The target was a PAS domain-containing protein from Algihabitans albus.

Target sequence: MSGIEEQPLREFYAYWSRCRGTRAIPRRKDIDPVDIPHLLPSLMLLDVHPGQQEGDYRFWFRLVGTAICDIAGMDLTGHWLNELFYPGPYVSYLVGLNREVVTLGRPTYSRTVLMLGGGIHRRTTSRVICPLGEDPGRVTMIVACQVFDSRPTWTPMVEEEDYDFEETRHCLLA

Starting binder sequence: SERERLEALLRRLPPDNRTIRMFLASIPDDDEELRRALAIAARLDSDDPAERQEAIKELIRLRWEAEPSEEARRR

Predicted starting complex, target first:
């Protein structure tokens, strides 16, 4: 079992898995967003670029769904993940999640609790991060789906100056 | 502006498509991409439901395939 607890993320993973057919990973062109319109606000598409040293990567937000941008408090499309306004340890964590997918050529599921509002507000987010490319040794893009707990109001993350986080789930998927 | 015109057209989407409206409005500020989006979005006023649905699909695919501008990449 995948262990993905959130229904939208299970749907996304199942869709990605269907799109790869007999290939180990799908190409960008094998994904048709018209097939998953209800997930589009929660999707991200990232370009994978080499980093400054061997084994490092930079990630360019080619497209970020509006539900994700609303939580962030800004449009993330056209920005580098590696240079986001988030606290440095959290940026490093997110870069690491995407690096793992590129390195292994396999999708992952993870869940993170953010300690926002000076630690008063614990907020949960989960994502499935999936590779795209010609083969698992040549991941060129990432397509991911991210969901957030259903709290009535999230303080936009751009308004939070510093916060801790804890990863509570992490699964390598098939 | 062309951005404002696109947003106005997208606000006319029927209720069952409201969740994707913001996705469609995030097309990059590239004059060519905005012109393509406006041309497709004009068909959202069609009396033919099938034509409106095709326009929605075309907008979704346009946004998906949009390339970031060279200037944005350099930032």
């Amino acid at each position: 079992m995948s262990g993905i607890e959130e229904q939208p993320l299970r749907e996304f993973y199942a869709y990605w898995s269907r799109c790869r057919g007999t290939r180990a990973i799908p190409r960008r062109k094998d994904i048709d967003p018209v097939d998953i319109p209800h997930l589009l606000p929660s999707l991200m598409l990232l370009d994978v670029h080499p980093g400054q040293q061997e084994g490092d990567y930079r990630f360019w937000f080619r497209l970020v769904g509006t539900a994700i941008c609303d939580i962030a408090g800004m449009d993330l499309t056209g920005h580098w993940l590696n240079e986001l306004f988030y606290p440095g340890p959290y940026v490093s964590y997110l870069v690491g999640l995407n690096r793992e997918v590129v390195t292994l050529g396999r999708p992952t599921y993870s869940r993170t609790v953010l300690m926002l509002g000076g630690g008063i507000h614990r907020r949960t987010t989960s994502r499935v991060i999936c590779p795209l490319g010609e083969d698992p040794g040549r991941v060129t893009m990432i397509v991911a789906c991210q969901v957030f707990d259903s709290r009535p109001t999230w303080t936009p993350m751009v308004e939070e100056e510093d916060y801790d986080f804890e990863e509570t789930r992490h699964c390598l998927l098939a | 502006s062309e951005r404002e015109r696109l947003e106005a057209l997208l606000r006319r989407l029927p209720p069952d498509n409201r969740t994707i409206r913001m996705f469609l409005a995030s097309i990059p500020d590239d004059d060519e991409e905005l012109r393509r989006a406006l041309a497709i979005a004009a068909r959202l006023d069609s009396d033919d439901p099938a034509e409106r649905q095709e326009a929605i699909k075309e907008l979704i695919r346009l946004r998906w395939e949009a390339e970031p501008s060279e200037e944005a990449r350099r930032r």

All structures and effects described here were computed rather than measured, and real binding may differ.

When E to D at position 67 was applied, binding was expected to stay about the same. From a binder loop, E67 had formed salt bridges with the target's R28 and R62. The shorter aspartate kept R62, lost R28 and lay near the like-charged target residue D47, while the binder's R73 lost a backbone hydrogen bond to the target's W80. An acid paired with R62 was apparently enough here. The starting sequence remained the working design.

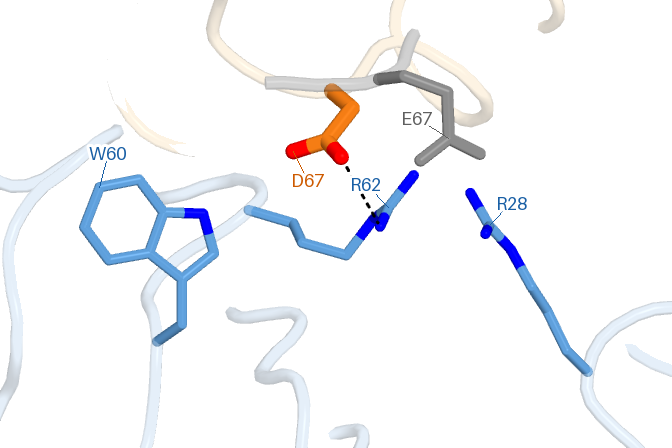
E to D at position 67, with the old side chain in gray, the new one in orange and target residues R28, W60 and R62 in blue. Throughout, dashed lines are the polar contacts of just the one model drawn; the description keeps to bonds found in a majority of the models.

Given F to P at position 23, the binder was predicted to bind worse. F23, in the second helix, had rested against the target's L40 and L63, whereas the variant could not be placed reliably on the target. Proline offers little reach into such a hydrophobic patch and lacks the amide hydrogen that a helix relies on, so either defect could have been responsible. The mutation was dropped.

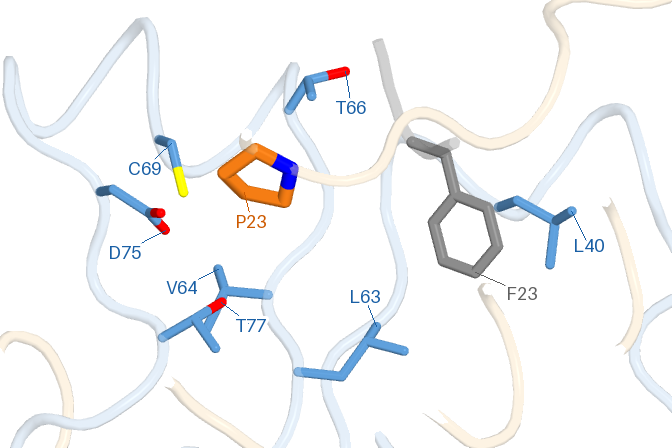
F to P at position 23, with the variant laid onto the earlier pose near target residues L40, L63 and V64.

Together, W to H at position 64 and P to M at position 68 were predicted to weaken binding greatly. W64, in the binder's fourth helix, had lain against the target's I31, P33 and L45 and made a backbone hydrogen bond to R28. P68, in the following loop, had touched the target's W60 and R62. No trustworthy binding mode emerged for the variant. Histidine is smaller and more polar than tryptophan, and methionine frees a backbone that proline restrains, but the blame could not be divided. Neither mutation was kept.

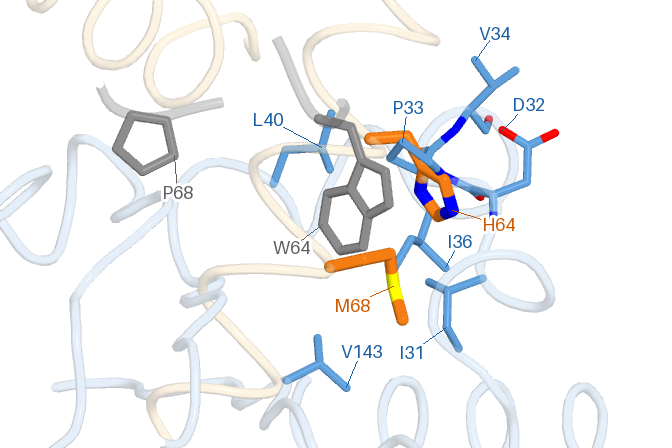
W to H at position 64 and P to M at position 68, with the variant laid onto the earlier pose near target residues including I31, P33 and V34.

Under E to P at position 2 and I to V at position 20, the computed affinity moved upward. These positions, in the binder's first and second helices, had no consistent contact with the target before or after, so the contacts did not explain the gain, and neither mutation could be credited alone. Both were carried forward in the new working design.

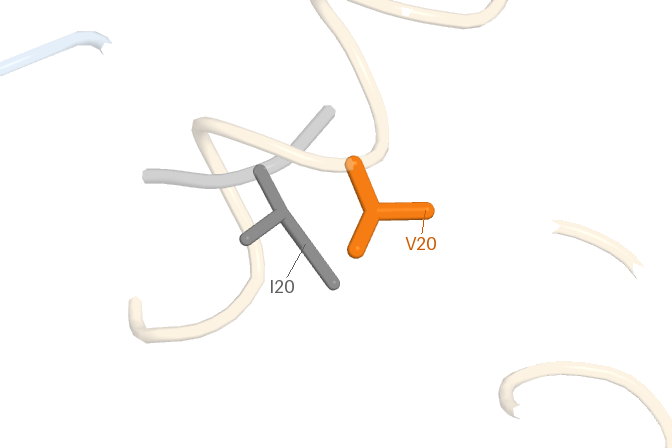
I to V at position 20, with the old binder laid onto the new pose and no target residue close enough to draw.

The predicted effect of E to D at position 65 was unfavorable. E65, in the fourth helix, had only grazed the target's R28, and aspartate merely brushed R28 and R62. Farther away, the binder's F23 lost contact with the target's V64. Since the charge was preserved, aspartate's poorer fit to a helix may have been the cause. E65 stayed.

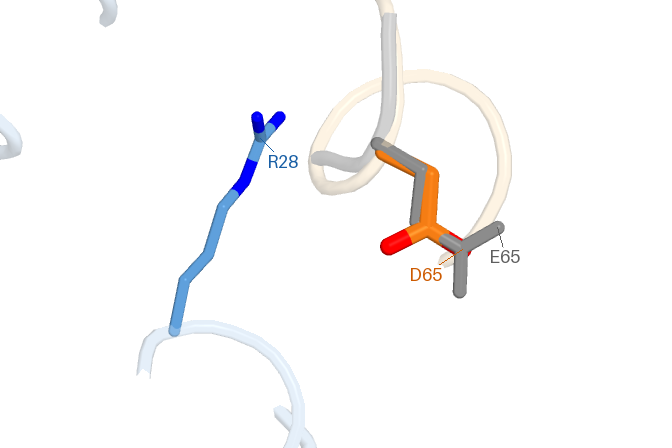
E to D at position 65, beside target residue R28.

In the modelling, R to G at position 61 appeared to compromise binding severely. R61 had reached from the fourth helix to form a salt bridge with the target's D32 and lean against V34. With glycine, the binder's position on the target became uncertain. The mutation removed both the charge and the aliphatic stem, and probably loosened the helix as well. It was set aside.

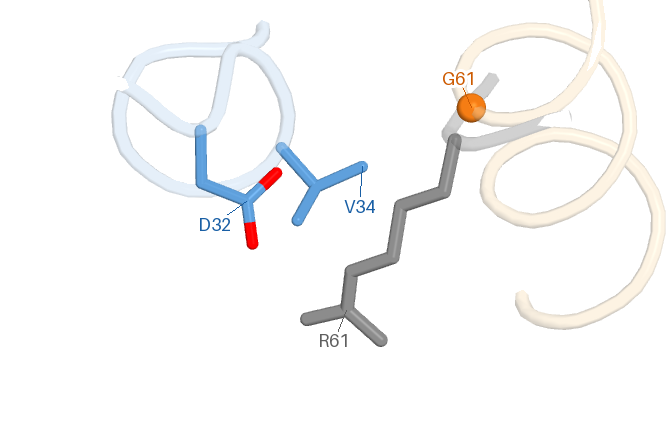
R to G at position 61, beside target residues D32 and V34.

With P to N at position 68 in place, the hold on the target was expected to weaken. Where proline had sat against the target's W60 and R62, asparagine still touched R62 and made backbone-mediated hydrogen bonds with both. The binder's E70 also gained contact with the target's W60 and W80. In the binder's second helix, however, R18 lost the target's T66 and its salt bridge to D70, and T19 lost a hydrogen bond to the T66 backbone. The rigid proline may have helped to set the angle of the whole binder, and it was retained.

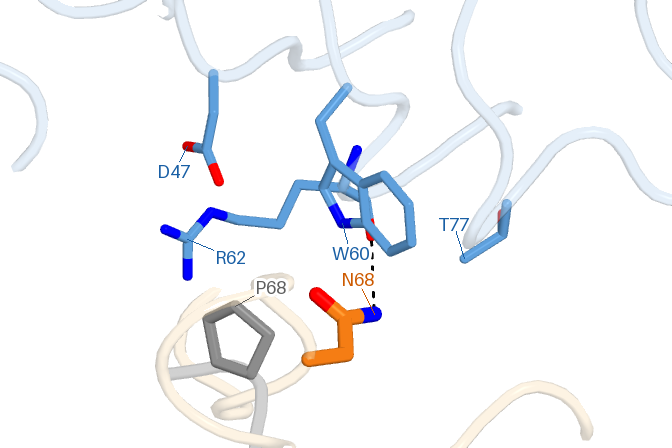
P to N at position 68, among target residues D47, W60, R62 and T77.

A binder carrying T to I at position 19 was predicted to bind less well. T19 had touched the target's L40 and hydrogen-bonded to both the side chain and the backbone of T66. Isoleucine, which has no hydroxyl, met only the target's P41. The binder's F23 gained contact with L40, but R18 let go of T66 and D70, and M22 of the target's C69. The hydroxyl seemed to locate this end of the helix, and the working design kept it.

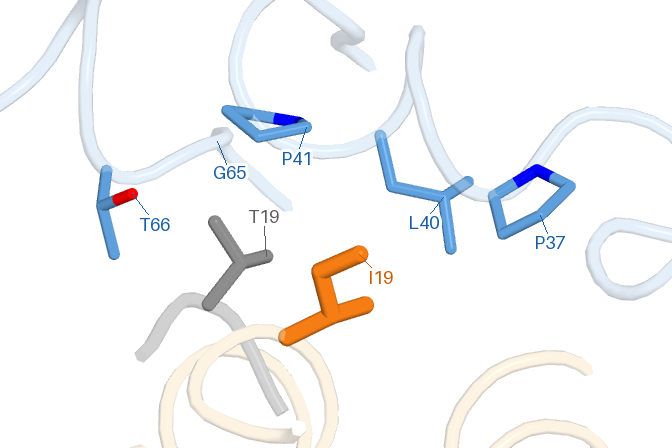
T to I at position 19, near target residues including L40, P41 and T66.

The calculations had E to W at position 67 weakening binding sharply. Tryptophan only skimmed the target's R28 and R62, where glutamate had formed salt bridges. The binder's R18 again lost T66 and D70, and T19 lost L40. Since aspartate had been tolerated, this basic patch seemed to need a negative charge more than an exact length, though the bulky ring may have added to the harm. The variant was discarded.

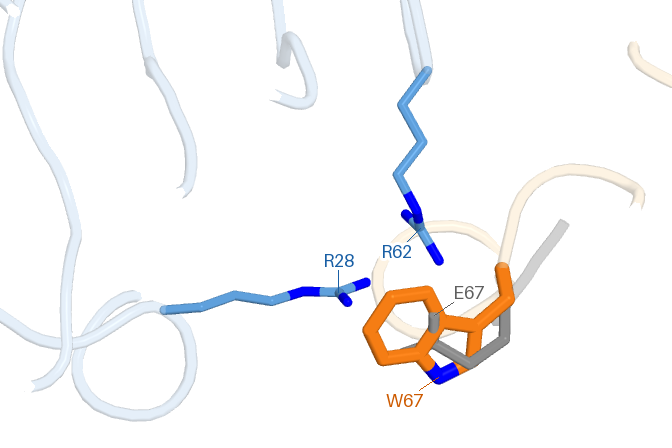
E to W at position 67, beside target residues R28 and R62.

Under W to L at position 64, the modelled affinity fell steeply. In the working design, W64 had covered the target's I31, P33, L45 and L63, but the leucine variant could not be docked with any certainty. Hydrophobicity alone was evidently insufficient, and the site probably needed the broad indole ring. This also made histidine a plausible culprit in the earlier double mutant. W64 was kept.

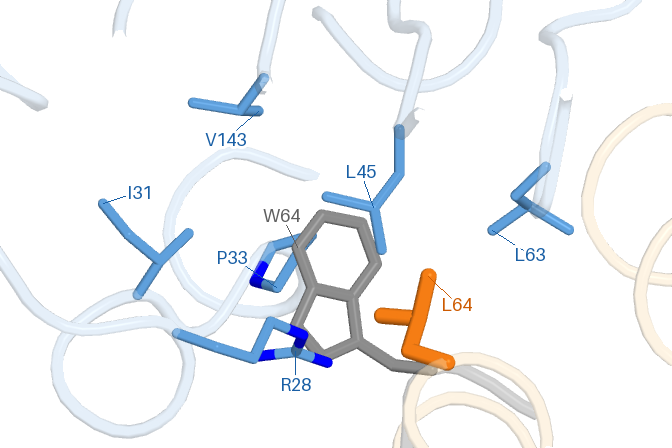
W to L at position 64, among target residues including I31, P33, L45 and L63.

For T to L at position 19, the computed effect on binding was unfavorable. Leucine made no lasting contact with the target, giving up threonine's hydrogen bonds to T66 and its contact with L40. The binder's M22 gained L40 but lost C69, and R18 parted from T66 and D70. Two larger, nonpolar replacements had now fared poorly, suggesting a need for a small hydrogen-bonding side chain. Threonine remained.

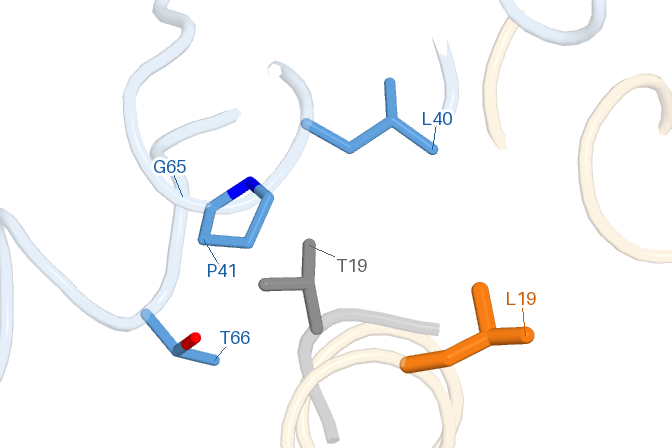
T to L at position 19, near target residues L40, P41, G65 and T66.

In the simulated complex, R to L at position 18 combined with I to L at position 60 appeared to impair binding. L18 could not replace arginine's salt bridge to the target's D70 and scarcely reached T66. In the fourth helix, I60 had nestled against the target's P33, V34 and L40, whereas L60 only brushed P33 and L40. The binder's T19 also lost its hydrogen bonds to T66, and M22 lost C69. Either mutation could have done the damage, and neither was adopted.

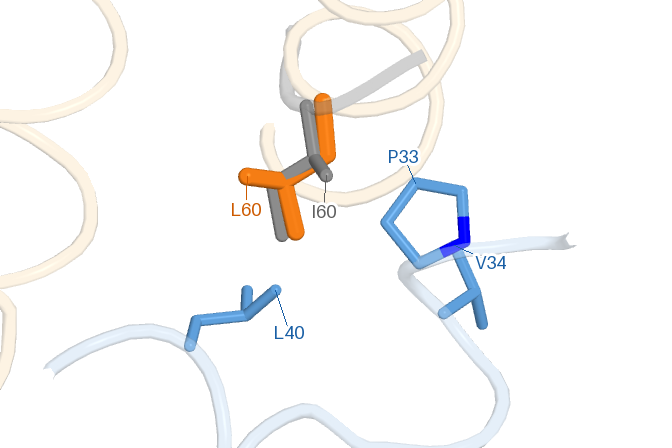
I to L at position 60, beside target residues P33, V34 and L40.

When R to K at position 18 was applied, binding was expected to weaken. Despite its positive charge, lysine held neither of arginine's target partners, T66 and D70. The binder's T19 and M22 suffered the same losses as in the previous variant. Arginine's longer reach and forked guanidinium group, which both lysine and leucine lack, probably mattered here. The working design was unchanged.

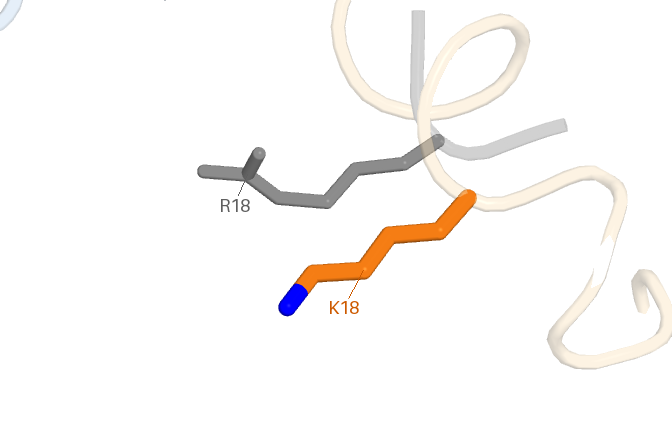
R to K at position 18, with the old binder laid onto the new pose and no target residue close enough to draw.

Given E to H at position 33, the binder was predicted to bind better. Neither side chain, in the third helix, made persistent contact with the target. The binder's R63 did gain a hydrogen bond to the backbone of the target's R62, but any link to the mutation would have been indirect, and the contacts offered no firm explanation. H33 joined the working design.

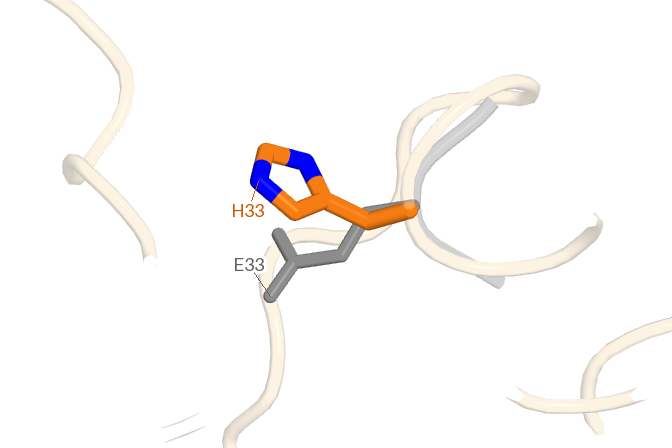
E to H at position 33, with no target residue close enough to draw.

In the computed comparison, F to W at position 23 strengthened binding greatly. F23 had by then been resting on the target's L63 and G65. Tryptophan spread across L40, L63 and V64 and hydrogen-bonded to the V64 backbone, although the binder's R63 lost its recent bond to R62. The indole seemed well suited to a hydrophobic patch edged by exposed backbone, offering both a wider face and an NH donor. The mutation was kept.

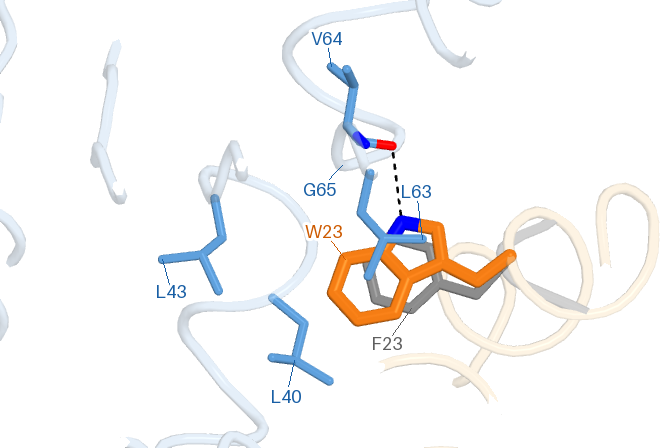
F to W at position 23, among target residues L40, L43, L63, V64 and G65.

That variant was the best overall, with a confidently modelled interface and far stronger predicted binding than the start. It carried P2, V20, W23 and H33.

Final binder sequence: SPRERLEALLRRLPPDNRTVRMWLASIPDDDEHLRRALAIAARLDSDDPAERQEAIKELIRLRWEAEPSEEARRR

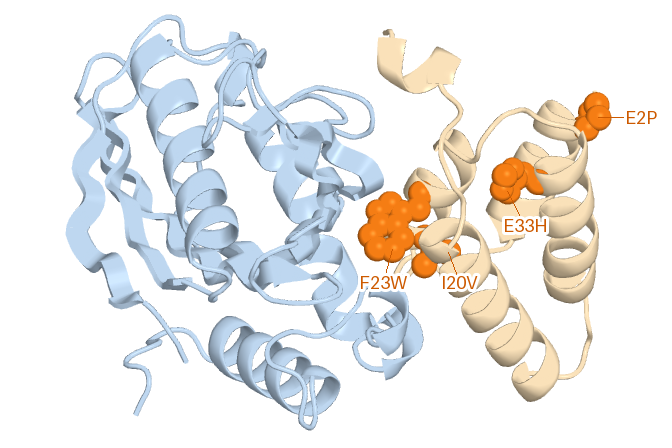
The final complex, with the target in pale blue, the binder in pale orange and the side chains that differ from the start as orange spheres.

For this target, the predictions favored tryptophans at binder positions 23 and 64, the first over the target's L40, L63 and V64 and the second over I31, P33, L43, L45 and L63. Binder residues I60 and M22 added nonpolar contact, though neither was tested alone. Around this core, the predictions favored arginine at 18 for the target's D70, threonine at 19 for T66, arginine at 61 for D32, and an acid at 67 for R62, with glutamate also reaching R28. Proline at 68 and glutamate at 65 were worth keeping. The predictions argued against shrinking either aromatic anchor, putting proline or glycine at the helical contact positions, replacing the polar partners with hydrophobic side chains, and treating lysine as a stand-in for R18.